Side chain choices for a nanobody against a CAP domain protein

The surface this nanobody covers, on a CAP domain-containing protein from Flavobacteriaceae, consists of an exposed strand and nearby helices and loops. All structures and binding effects here are computed from models of the complex, not measured.

Target sequence: MKKITSTGFTLLFCAVFLTSCSKDNIQDDVTAYDQVVAERTDYSYNTIEVEILDEINLYREAIGLRELKPMAKLSIESEGHTEYMIDEGTVSHDNFPLRASKLMNGAGAKAVAENVGYGYRTSNAVVNAWLKSKGHRENIEGGYTHFGISVRQDEEGKNYFTNIFIKK

Starting nanobody: QVQLQESGGGLVQAGGSLRLSCAASGSTYSIDRMGWYRQAPGKEREFVAAIERDGSTKYADSVKGRFTISRDNAKNTVYLQMNSLKPEDTAVYYCAVTVTWDSGAMYWGQGTQVTVSS

Residues are numbered sequentially along each chain, not by an antibody scheme. The binder's CDR3 loop pairs with the target strand running from Lys110 to Asn115. It also touches the helical stretches from Phe96 to Asn105 and from Lys134 to Asn139.

The first variant changes CDR3 threonine 98 to valine and glycine 104 to alanine. Thr98 rests against target Phe96, while the Gly104 backbone hydrogen-bonds to target His93 and Glu114. Modelled in complex, this variant is seemingly a stronger binder, and both changes are kept. Val98 only grazes target Pro97. Ala104 retains the Glu114 bond, adds one to Asn139 and sits against His93 and Phe96, so its methyl group may fill a small space beside those rings.

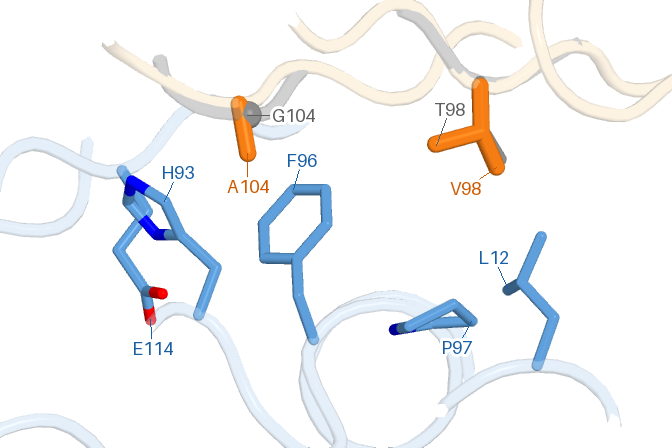
Glycine 104 to alanine and threonine 98 to valine near target His93, Phe96 and Pro97, with old side chains gray (overlaid on the new pose), new ones orange and target residues blue. Throughout, dashed lines are the polar contacts of just the one model drawn; only those that persist from model to model count as bonds in the text.

Next, binder arginine 33 changes to lysine and alanine 105 to tyrosine. Arg33, in CDR1, brushes target Pro97, and Ala105 lies on target Ala113. With these changes, the predicted association seems to deteriorate, so neither is kept. Lys33 has no steady contact, Tyr105 still meets only Ala113, and binder Trp108 loses a backbone bond to target Lys110. The bulky ring may disturb the strand pairing.

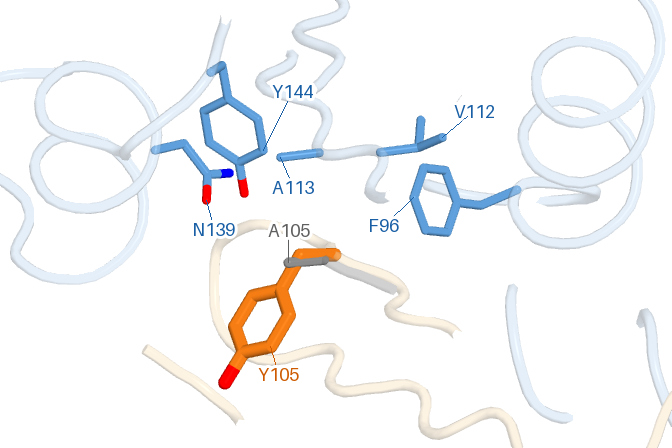
Alanine 105 to tyrosine, with target Val112, Ala113 and Tyr144.

Within CDR3, threonine 100 changes to tyrosine and serine 103 to glycine. Thr100 has no steady partner, whereas Ser103 hydrogen-bonds to target Gly135 and Asn139. The modelled interface is plausibly more stable, making this the best design so far. Tyr100 lies against target His93 and Phe96, and Gly103 skims the residues between strand and helix. Added aromatic packing, relief of crowding or both may outweigh the lost bonds.

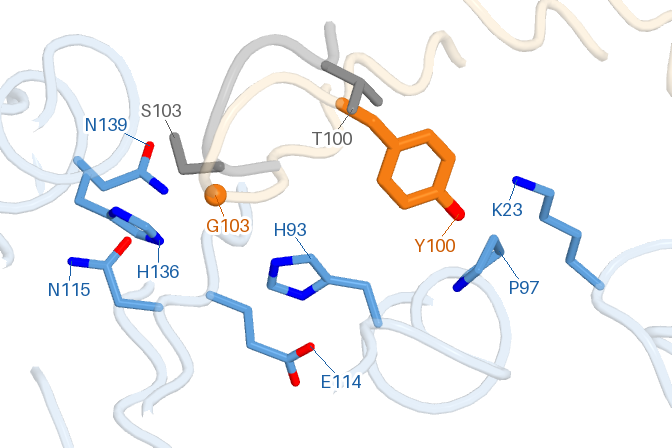
Serine 103 to glycine and threonine 100 to tyrosine, with target His93, His136 and Asn139.

The same binder positions change again, tyrosine 100 to phenylalanine and glycine 103 to arginine, starting from the contacts just described. In the model, this variant is seemingly a much weaker binder, and it is dropped. Phe100 keeps the ring contacts, and Arg103 gains hydrogen bonds and a salt bridge to target Glu138. Fitting a long, charged side chain here probably costs more than those bonds return.

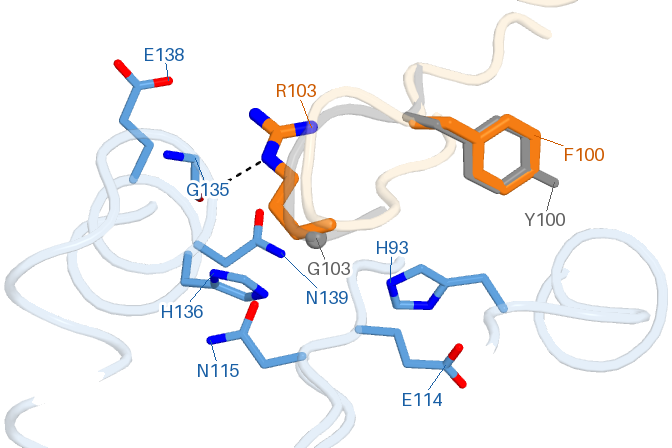
Glycine 103 to arginine and tyrosine 100 to phenylalanine, with target His93, Glu138 and Asn139.

Another variant changes binder tryptophan 101 to threonine and tyrosine 107 to tryptophan. These CDR3 residues touch target Gly135 and Ala111, respectively. The predicted association seems to improve, and both changes carry forward. Thr101 hardly reaches Gly135, while Trp107 stays on Ala111. The contacts do not explain the gain.

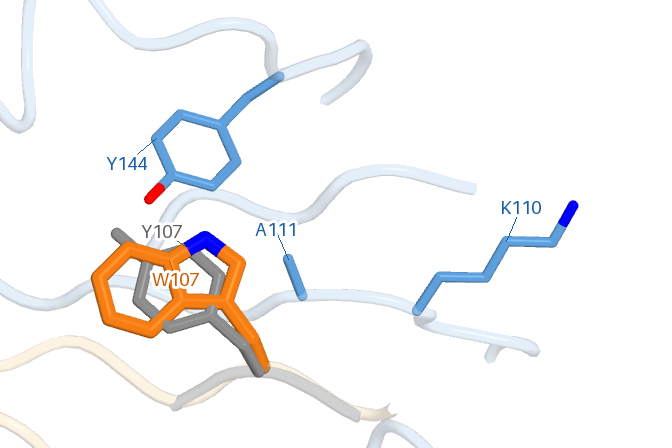
Tyrosine 107 to tryptophan, with target Lys110, Ala111 and Tyr144.

In CDR1, tyrosine 29 changes to glycine and arginine 33 to tyrosine. Tyr29 touches and hydrogen-bonds to target Glu138, and Arg33 grazes target Pro97. The computed interface is plausibly less stable, so the best design so far stands. Tyr33 settles against Pro97, but Gly29 has no lasting contact, suggesting that the new packing cannot replace the hold on Glu138.

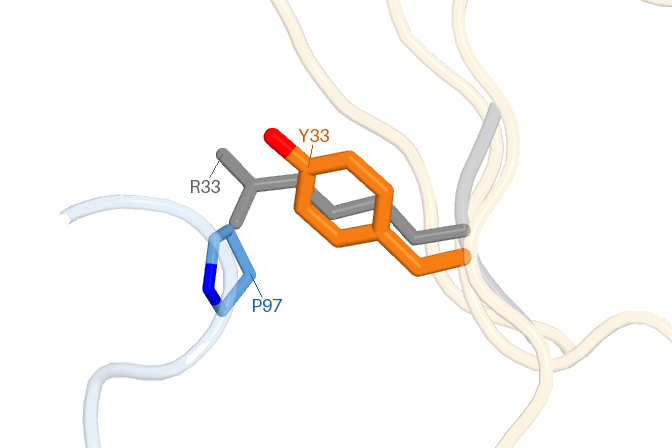
Arginine 33 to tyrosine beside target Pro97.

Binder threonine 101 then changes to serine and glycine 103 to alanine. Both old residues touch the target lightly around Gly135. Modelled in complex, the variant is seemingly no different as a binder and is not adopted. Ala103 meets target His136, the pose shifts, and binder Asp102 gains a bond to the backbone of target Lys134. A methyl group may be tolerable if the binder can resettle.

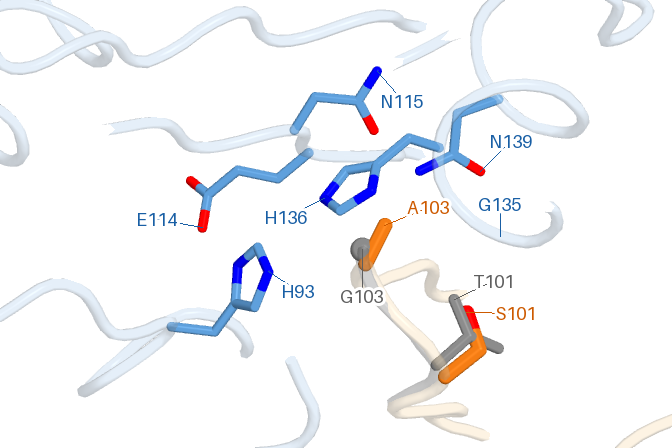
Glycine 103 to alanine and threonine 101 to serine near target Gly135 and His136, with the old binder overlaid on the new pose.

The next changes are binder tyrosine 29 to leucine and alanine 104 to valine. Tyr29 bonds to target Glu138, and Ala104 nestles against target His93 and Phe96. The predicted association seems to weaken, and both are discarded. Leu29 loses Glu138. Val104 keeps its backbone bonds, but binder Tyr100 leaves target Phe96 and binder Met106 leaves target Pro97, so the branched side chain may crowd its neighbours.

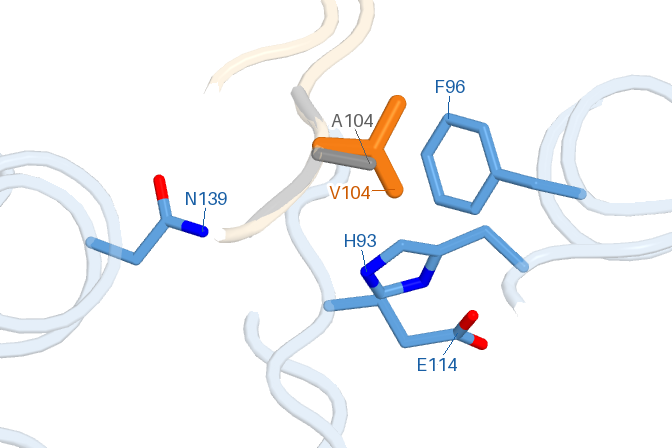
Alanine 104 to valine, with target His93, Phe96 and Glu114.

Two binder residues return to their starting identities, glycine 103 to serine and tryptophan 107 to tyrosine. Gly103 skims the gap between target strand and helix, and Trp107 covers target Ala111. The modelled interface is plausibly less stable, so neither change stays. Tyr107 still touches Ala111, and Ser103 bonds to target Glu114, Asn115 and Asn139, while binder Glu44 loses target Asn105. The new bonds may not repay the cost of burying a hydroxyl group.

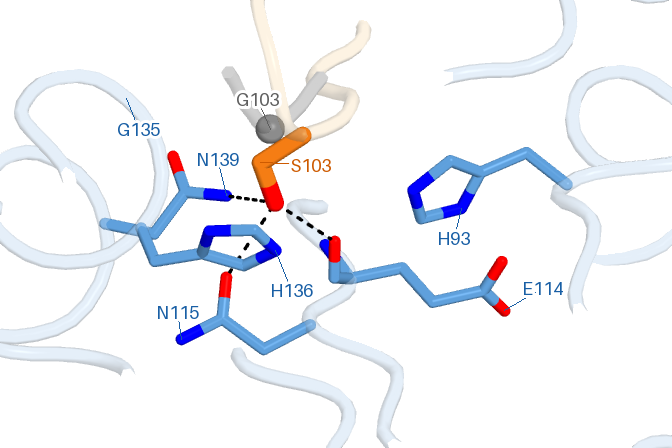
Glycine 103 to serine, with target Glu114, Asn115 and Asn139.

Binder tyrosine 29, on target Glu138, and glycine 103, lightly touching that same gap, each change to glutamine. This variant is seemingly a far weaker binder in the model and is set aside. Gln29 makes no steady contact. Gln103 presses on target Gly135, His136 and Asn139, and binder Asp102 loses its bond to Gly135. Crowding likely compounds the loss in CDR1.

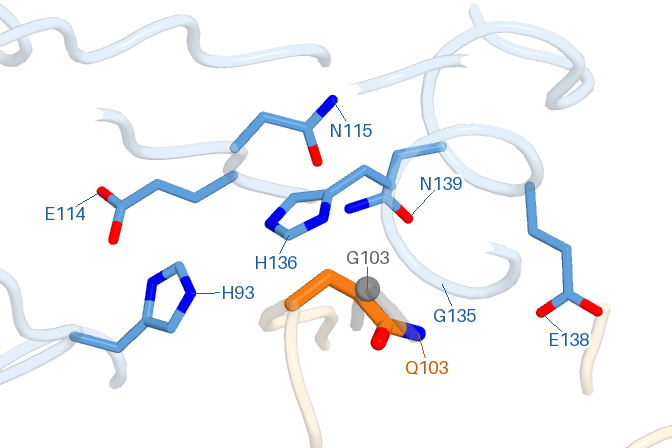
Glycine 103 to glutamine, with target Gly135, His136 and Asn139.

From the same contacts, binder tyrosine 29 and glycine 103 each change to serine. The predicted association seems to deteriorate, leaving the best design so far in place. Ser103 bonds to target Gly135 and Asn139, while Ser29 no longer reaches Glu138. Either change could be responsible.

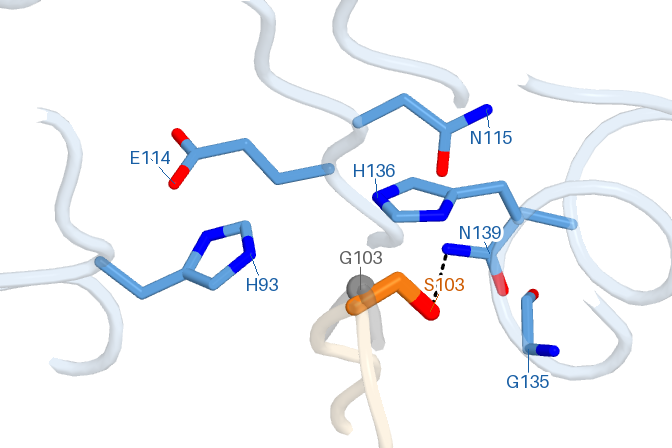
Glycine 103 to serine, with target Gly135, His136 and Asn139.

Another pairing changes binder arginine 33 to lysine and glycine 103 to leucine. Both old residues make glancing contacts, with target Pro97 and the gap respectively. The computed interface is plausibly much less stable, and the pair is dropped. Lys33 still brushes Pro97. Leu103 lies on target Gly135 and Asn139, while binder Asp102 loses its packing against His136 and binder Ala104 its bond to Asn139. Bulk at 103 thus appears costly whether charged, polar or hydrophobic.

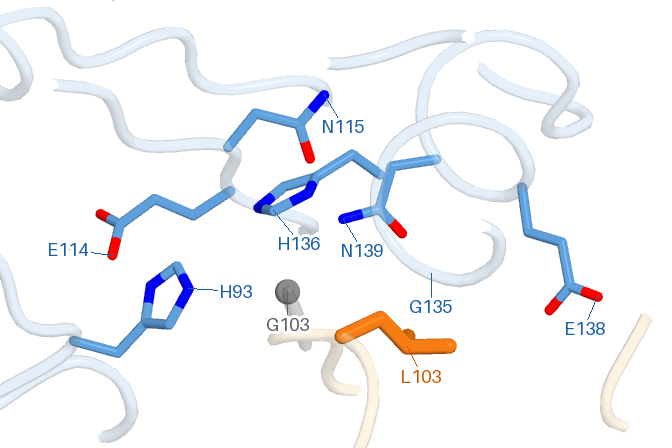
Glycine 103 to leucine, with target Gly135, His136 and Asn139.

Next, binder tyrosine 100 changes to phenylalanine and aspartate 102 to glutamate. Tyr100 rests on target His93 and Phe96, and Asp102 bonds to target Ser133, Gly135 and His136. The modelled variant seemingly binds about as well and is not kept. Phe100 touches both rings, suggesting that the hydroxyl is dispensable. Glu102 gives up Ser133 but gains a backbone bond to His93.

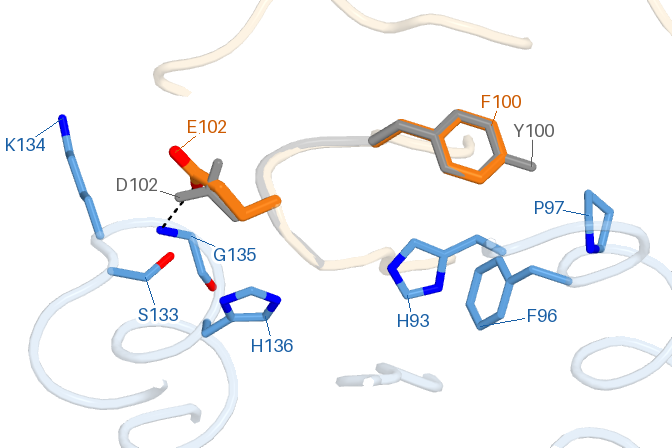
Aspartate 102 to glutamate and tyrosine 100 to phenylalanine, with target His93, Phe96 and Ser133.

Binder aspartate 102, with those same bonds, changes to asparagine, and tryptophan 107, on target Ala111, to tyrosine. The predicted association seems to hold, though neither change is adopted. Asn102 bonds only through its backbone, to target His93 and His136, and Tyr107 remains on Ala111. Neither the charge nor the larger ring appears essential.

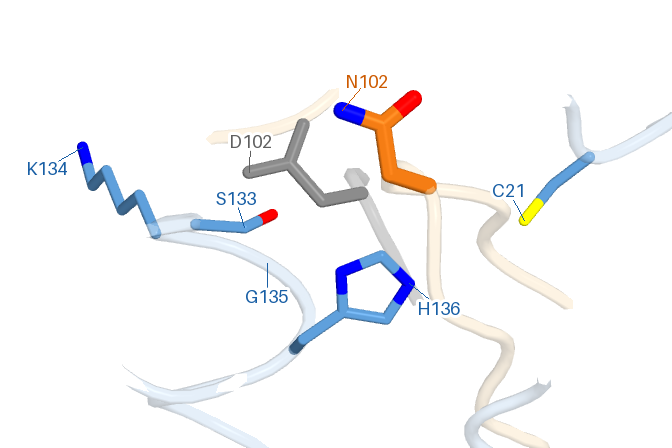
Aspartate 102 to asparagine, with target Ser133, Gly135 and His136.

A further variant changes binder threonine 101 to histidine and alanine 104 to proline. Thr101 grazes target Gly135, and the Ala104 backbone bonds to target Glu114 and Asn139. The modelled interface is plausibly less stable, so both are discarded. His101 adds no contact. Pro104 loses the Asn139 bond, although binder Gly103 gains one. Binder Tyr100 leaves both target rings, and Asp102 loses its bond to target Gly135. Proline, rigid and lacking an amide hydrogen, may distort the loop.

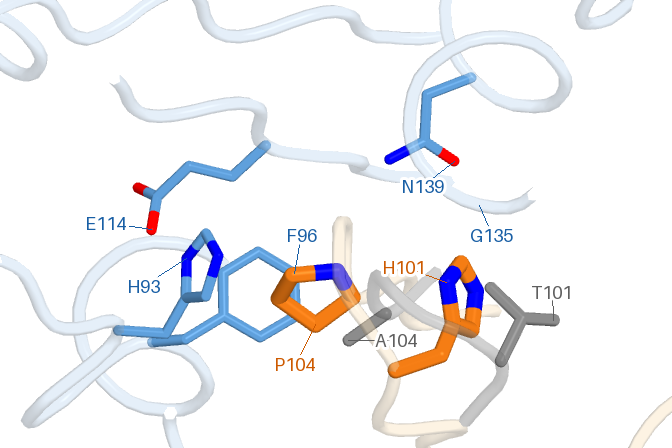
Alanine 104 to proline and threonine 101 to histidine, with target His93, Phe96, Gly135 and Asn139.

Binder valine 98, now against target Phe96, changes to asparagine, and aspartate 102, bonded to target Ser133, Gly135 and His136, to glycine. Modelled in complex, the variant is seemingly no different as a binder and is not kept. Asn98 only brushes target Phe96 and Pro97, while binder Trp108 trades target Ala111 for Ala109. Gly102 bonds to His93 and His136, again suggesting that the backbone matters most at 102.

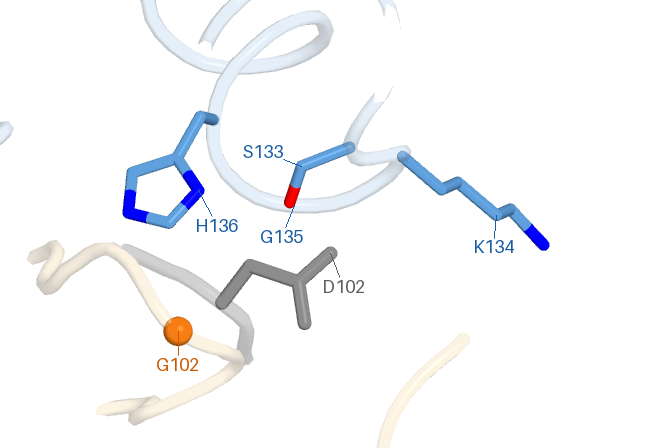
Aspartate 102 to glycine, with target Ser133, Gly135 and His136.

The best design overall is the fifth variant, carrying Val98, Tyr100, Thr101, Gly103, Ala104 and Trp107. It is predicted to bind far better than the starting nanobody, and its interface is modelled with confidence.

Final nanobody: QVQLQESGGGLVQAGGSLRLSCAASGSTYSIDRMGWYRQAPGKEREFVAAIERDGSTKYADSVKGRFTISRDNAKNTVYLQMNSLKPEDTAVYYCAVVVYTDGAAMWWGQGTQVTVSS

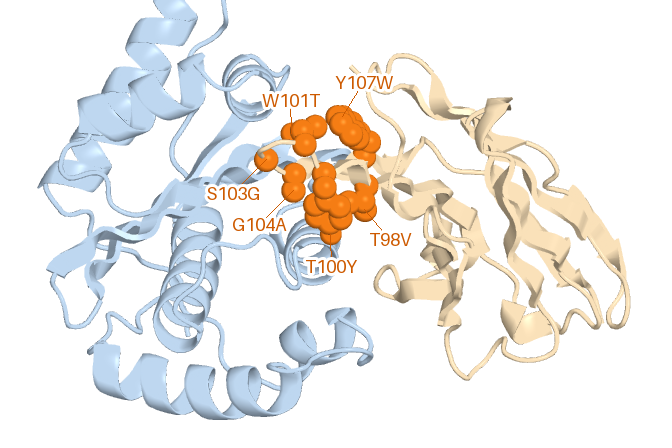
The whole final complex, with the target pale blue, the binder pale orange and side chains that differ from the start as orange spheres.

The predictions favor a binder whose Ala104, Met106 and Trp108 pair backbone to backbone with target Glu114, Val112 and Lys110, while framework Tyr37, Glu44 and Arg45 cover target Met104 and Asn105. Because changes come in pairs, individual preferences are inferred. On the binder, they point to an aromatic ring at 100 and alanine at 104 against target His93 and Phe96, glycine or at most alanine at 103, and tyrosine at 29 to reach target Glu138. Threonine or serine suits 101, tryptophan or tyrosine can serve at 107, and 98 and 102 appear tolerant. The models disfavor large side chains at 103 above all, even ones that add hydrogen bonds, followed by valine or proline at 104, loss of Tyr29 and possibly bulk at 105.